User: The target is a phosphopantetheine-binding protein from Nocardia.

Target sequence: MSERSLSGTAAETIVREALRGFADEAQIRGIEPDEPIREILELDSIDYLTFVERVSAALGERIDEEQYPPVATIRSWTQLVGEMGGGPGDQAPADGDR

Starting minibinder: SPEERLEELAEEYAELGLEELAEDNMRVIERIAARIGDEELLREFYEEAEKHMERRIRMAERRRAAQ

Here is the predicted structure of the unmutated complex.
């Protein structure tokens, strides 16, 4: 098992795939890790919530607004996704208040 | 009605090959609308949602036309 519970590559893929439709696939692949995605893709509040819901669905976890990175980038969202997806295999739902 | 207008706009997304994005946008819009109890705020929200979808459609049309 890697030190990360969800690999950085898998986490990054979730984040980039959640941006599908907002730009061409090549544009999404070319976003640099620290570029502000809300600005470069012109995401308004509905778009951003759509992105978050896509990430949440891919993880199977609710993402509360308090958890959103202060600056939305591929890097910051990938870090969040890796952290949340890292529960050791299906974390017991006994604490499933999410 | 605003609901009818949003559905028409979702069909335009589908014609541009963006049906999944339209469905995801609509789900978010409906979730927000369900939490608004004030009729005037709800109407204002639907007007903003229409502008949102129209803007996205124009962006997608420009992208497609540039191919």
């Amino acid at each position: 098992m890697s030190e990360r519970s969800l690999s950085g590559t898998a986490a990054e893929t979730i984040v980039r795939e959640a941006l599908r439709g907002f730009a061409d696939e090549a544009q999404i692949r070319g976003i640099e890790p620290d570029e502000p995605i809300r600005e470069i893709l012109e995401l308004d509040s509905i778009d951003y919530l759509t992105f978050v819901e896509r990430v949440s669905a891919a993880l199977g976890e609710r993402i509360d607004e308090e958890q959103y990175p202060p600056v939305a980038t591929i890097r910051s969202w990938t870090q969040l996704v890796g952290e949340m997806g890292g529960g050791p295999g299906d974390q017991a739902p006994a604490d499933g208040d999410r | 009605s605003p609901e009818e207008r949003l559905e028409e706009l979702a069909e335009e997304y589908a014609e541009l090959g963006l049906e999944e994005l339209a469905e995801d946008n609509m789900r978010v819009i409906e979730r927000i609308a369900a939490r608004i109890g004030d009729e005037e705020l709800l109407r204002e929200f639907y007007e903003e949602a229409e502008k949102h979808m129209e803007r996205r459609i124009r962006m997608a049309e420009r992208r497609r036309a540039a191919q």

Reply: All structures and binding effects discussed here are predicted, and none is measured.

User: Would the binder mutant N25->V + R31->H + E48->Y improve on the starting design?

Reply: Yes, it is a predicted improvement and becomes the reference. V25 rests against target T50, where N25 makes a hydrogen bond, and H31 gives up a salt bridge to target E53. Unlike E48, which has no steady partner, Y48 hydrogen-bonds to target D44 and lies against I46. Binder H52 also gains a hydrogen bond to target D47. The new contacts probably outweigh the lost ones, though no single swap can be credited.

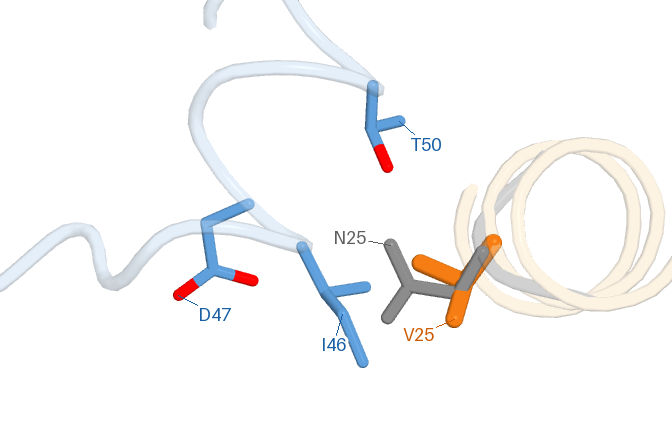
N25->V beside target I46, D47 and T50, with the old side chain gray, the new one orange and target residues blue. Each close-up shows one of several predicted models, with close polar atoms joined by dashes; some don't hold up in repeat predictions, and the text doesn't count them.

User: Give a verdict on E20->Y + D24->T + R63->H: tighter, looser or the same?

Reply: Much looser, by prediction. Binder E20 and D24 form salt bridges with target R20 and R54. Their replacements still touch these arginines but offer no opposing charge, a likely cost. H63 loses R63's hold on the target's F22 backbone and A23, while binder L18 and R56 also shed contacts.

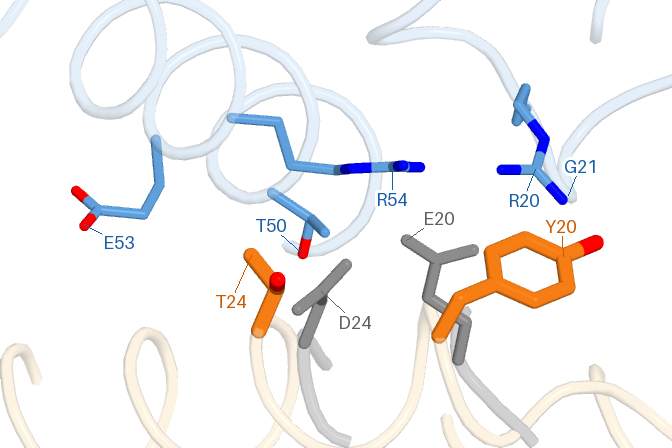
D24->T + E20->Y with target R20, G21, T50, E53 and R54.

User: Does binding survive V28->A + H52->Y + R63->G intact?

Reply: No, it is predicted to weaken sharply. The smaller A28 no longer reaches target E53, Y52 hydrogen-bonds to target D47 but not D44, and G63 lets go of target F22 and A23. Binder R56 also loses its bonds to the target's L41 and E42 backbone, suggesting a poorer grip on both loops.

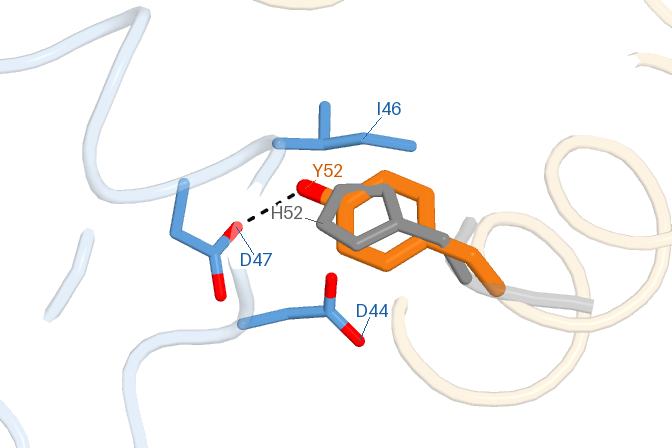
H52->Y with target D44, I46 and D47.

User: Should L18->N + R55->S bind worse than the reference?

Reply: Yes, far worse in the model. L18 sits against target G21, which the polar N18 only grazes. The short, neutral S55 loses R55's salt bridge to target D44. Either loss could be responsible.

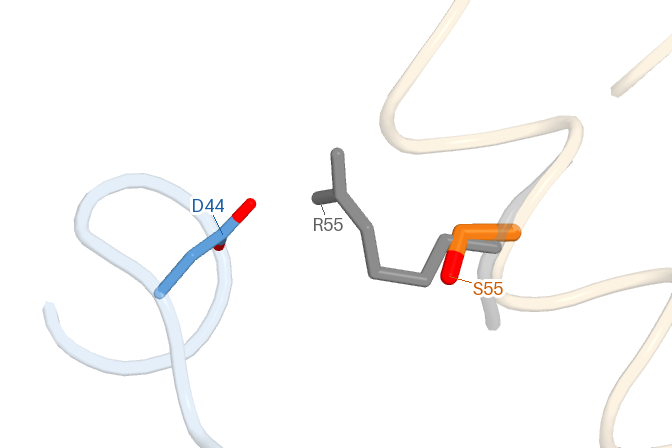
R55->S with target D44.

User: Would switching to L18->M + V28->L + R56->K improve our hit?

Reply: No, a large setback is predicted. M18 scarcely meets target G21, and L28 keeps target L49 but loses T50 and E53. K56 preserves the salt bridge to target D47, yet of R56's backbone bonds to target F22, L41 and E42, it keeps only that to E42. Arginine's branched tip can donate hydrogen bonds over a wider span than lysine's, so charge alone may not suffice.

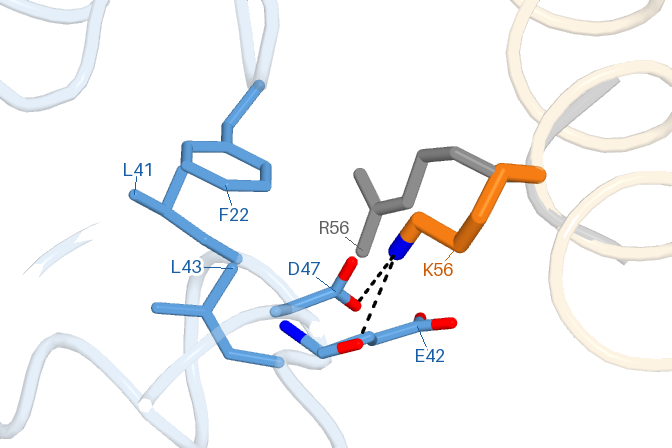
R56->K with target F22, L41, E42, L43 and D47.

User: Is F45->M + Q67->E tighter, looser or the same?

Reply: Predicted binding is far looser. M45 loses F45's faint contact with target I46. Q67 hydrogen-bonds to target D24, whereas E67 places a negative charge beside that aspartate, so repulsion plausibly contributes.

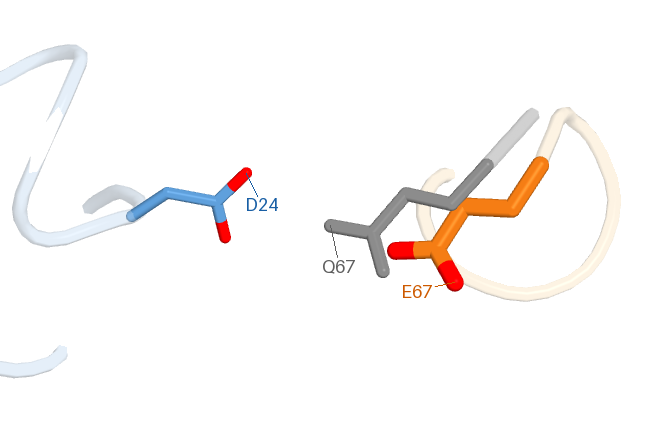
Q67->E with target D24.

User: Does binding hold up under V25->A + V28->I?

Reply: Yes, and it is predicted to improve, making this mutant the reference. A25 draws back from target T50, and I28 leaves T50 while staying on target L49 and E53. Binder H52 loses its hydrogen bond to target D47. These contacts do not explain the gain.

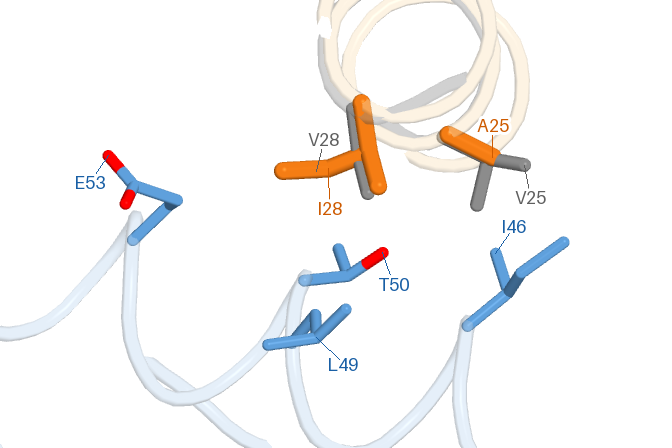
V28->I + V25->A with target I46, L49, T50 and E53.

User: Should we expect I29->Y + R56->M to bind worse than the reference?

Reply: Yes, far worse by prediction, and the mutant cannot be placed reliably on the target. In the reference, I29 touches target I46, while R56 engages target F22, E42 and D47. Methionine cannot form R56's salt bridge and tyrosine may be too bulky, but both explanations are inferences.

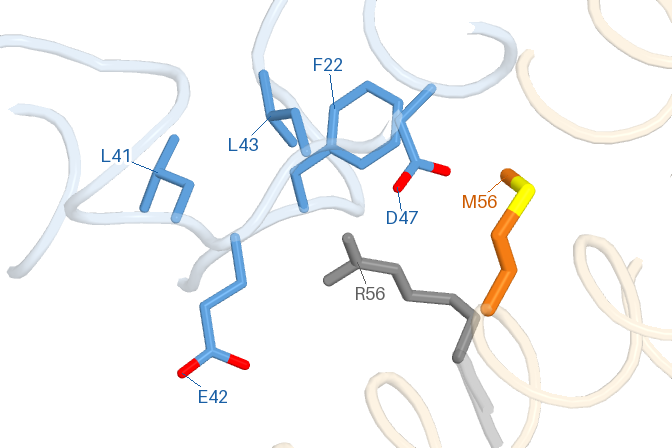
R56->M with target F22, L41, E42, L43 and D47.

User: Would D24->Y + I28->V + I29->A be a step up?

Reply: No, it is a large computed setback, with no trustworthy bound structure. The swaps remove the charge that pairs with target R54 and shorten side chains lying against target L49, E53 and I46. Lost attraction and thinner packing are both plausible causes.

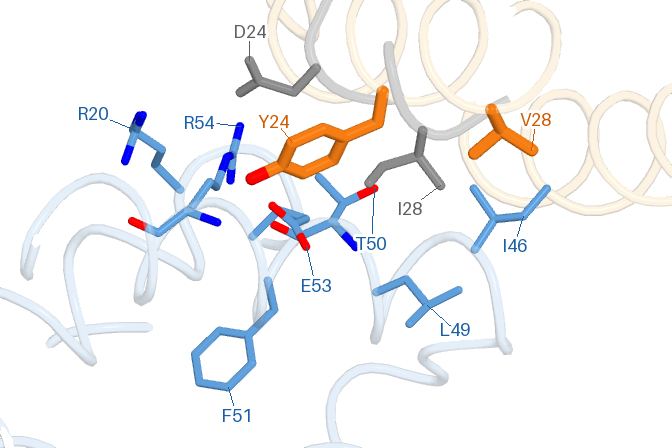
D24->Y + I28->V laid onto the reference's pose, near target R20, I46, L49, E53 and R54.

User: What is the verdict on E20->N + M59->W?

Reply: Much looser, the prediction says, and its position on the target is uncertain. Neutral asparagine cannot keep E20's salt bridge to target R20. A rigid tryptophan may also fit poorly where the flexible M59 lies along target E42.

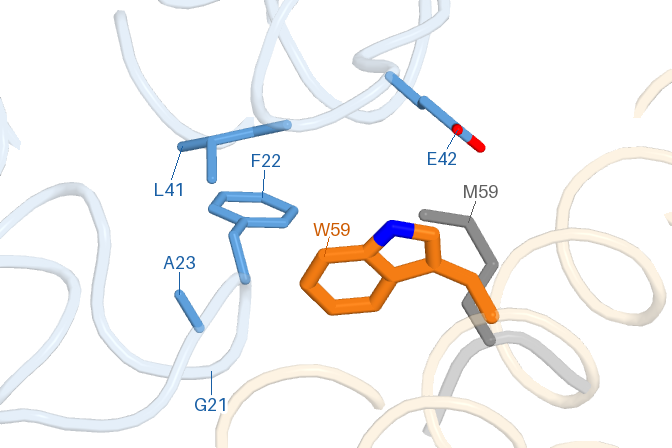
M59->W with target G21, F22, A23, L41 and E42.

User: Does binding come through Y48->W + R63->A intact?

Reply: No, modelled binding weakens greatly. W48 keeps Y48's contact with target I46 and adds S45. A63 loses R63's hydrogen bonds to the target's G21 and F22 backbone and its contact with A23. That makes position 63 the likelier cause, without clearing the tryptophan.

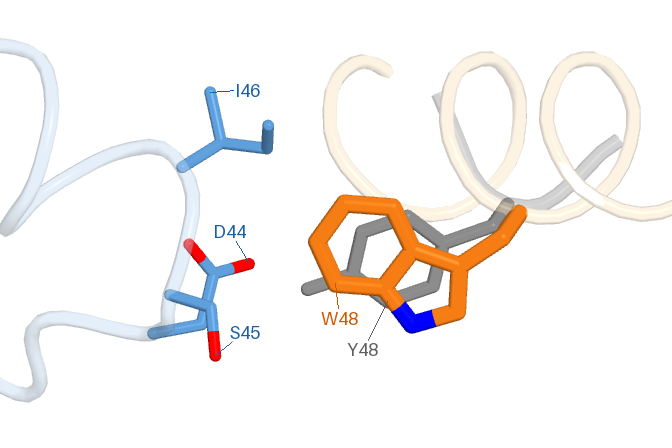
Y48->W with target D44, S45 and I46.

User: Is R56->K + M59->E likely to bind worse than the reference?

Reply: Yes, it is predicted to bind far worse. K56 retains the salt bridge to target D47 but loses target F22 and the E42 backbone. E59 replaces methionine's packing against target E42 with a like charge, which this acidic loop probably repels.

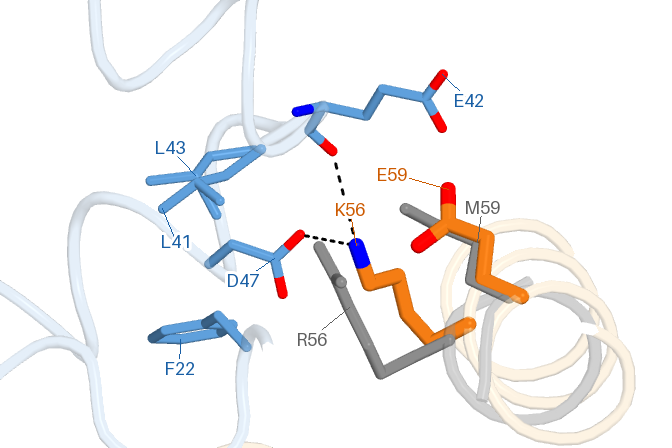
R56->K + M59->E with target F22, L41, E42, L43 and D47.

User: Would adopting Y48->W + R55->H improve our hit?

Reply: No, the model gives a large setback. W48 still meets target I46 and adds D44. In the reference, R55 bonds to the target's E42 backbone and forms salt bridges with D44 and D47, while H55 merely brushes E42. Shorter and mostly uncharged, histidine seems ill suited to this acidic cluster, though W48 may share the blame.

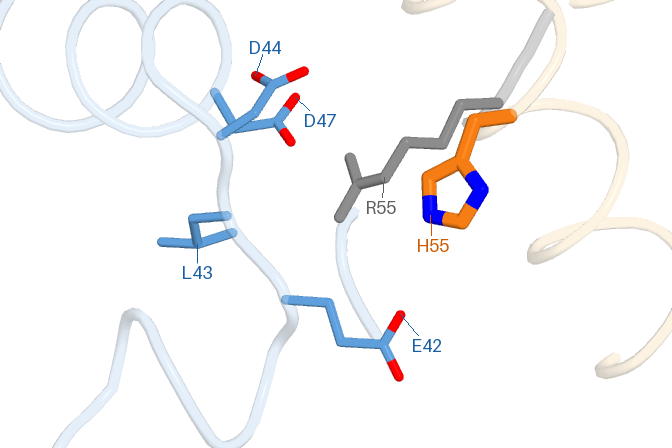
R55->H with target E42, L43, D44 and D47.

User: Tighter, looser or the same for H52->Y + R56->H?

Reply: Far looser in the prediction, with no dependable placement on the target. In the reference, H52 hydrogen-bonds to target D44 and R56 pairs with target D47. Histidine at 56 probably lacks the necessary reach and charge, and tyrosine at 52 may crowd the site.

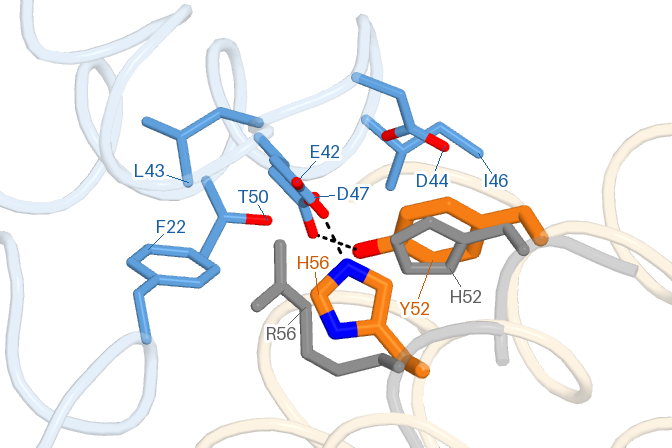
H52->Y + R56->H with target F22, E42, D44, I46 and D47.

User: Does binding survive I28->V + H52->S?

Reply: Yes, predicted binding improves, and this mutant becomes the reference. V28 touches target L49 and E53 just as I28 does. S52 keeps H52's hydrogen bond to target D44 and contact with I46, but no longer presses against D44 and D47. Serine may supply the useful bond with less crowding, although its effect is not isolated.

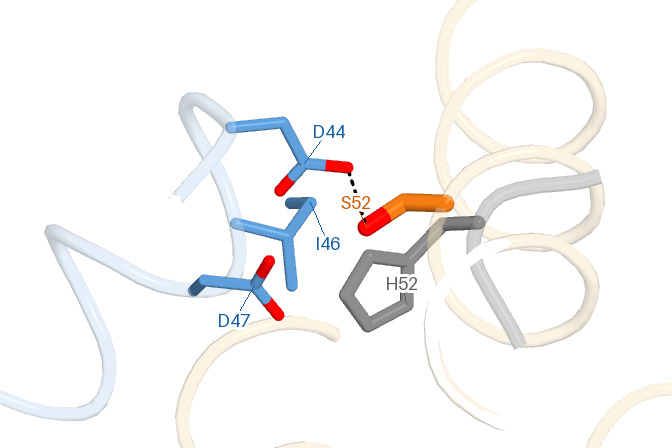
H52->S with target D44, I46 and D47.

User: Should E20->K + A49->M bind worse than the reference?

Reply: Yes, predicted binding is worse. Reversing the charge at binder position 20 breaks the salt bridge to target R20, leaving K20 just grazing target R54. M49 contacts target I46 more fully than A49, but binder I29 loses I46 and Y48 loses its bond to the target's S45 backbone. The methionine may displace its neighbours.

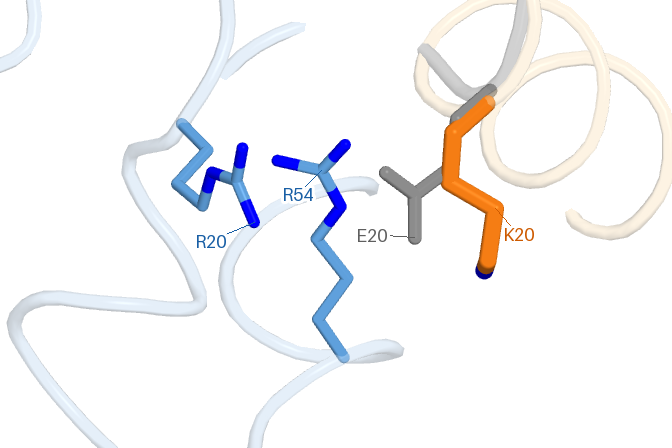
E20->K with target R20 and R54.

User: Which design comes out best overall?

Reply: The reference established by I28->V + H52->S, which is predicted to bind far better than the start and has a confidently modelled interface. Position 28 is back to valine, so the net swaps are N25->A + R31->H + E48->Y + H52->S.

Final sequence: SPEERLEELAEEYAELGLEELAEDAMRVIEHIAARIGDEELLREFYEYAEKSMERRIRMAERRRAAQ

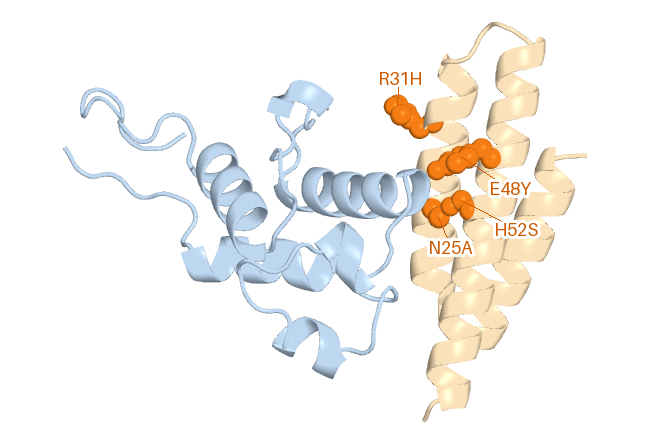
The final complex, with the target pale blue, the binder pale orange and side chains that differ from the start as orange spheres.

User: What does this target want from a binder?

Reply: The predictions favor matching each charged patch. Binder arginines at 55 and 56 meet the target's acidic E42, D44 and D47 region and bond to its backbone, while acidic residues at binder 20 and 24 pair with target R20 and R54.

They also favor surrounding target I46 with the binder's nonpolar I29, aromatic F45 and Y48, and a small hydrogen-bonding residue at 52 that reaches target D44. Valine or isoleucine at binder 28 suits target L49 and E53, with a small nonpolar residue nearby at 25. Binder L18, L21 and R63 cover the target's G21 to A23 loop, M59 lies on target E42, and the neutral Q67 bonds to target D24.

The predictions argue against replacing binder arginines 55, 56 or 63, even with lysine at 56, removing the negative charges at 20 and 24, or putting acids at 59 and 67 beside the target's own. Because every mutant combines swaps, these preferences for individual positions remain inferences.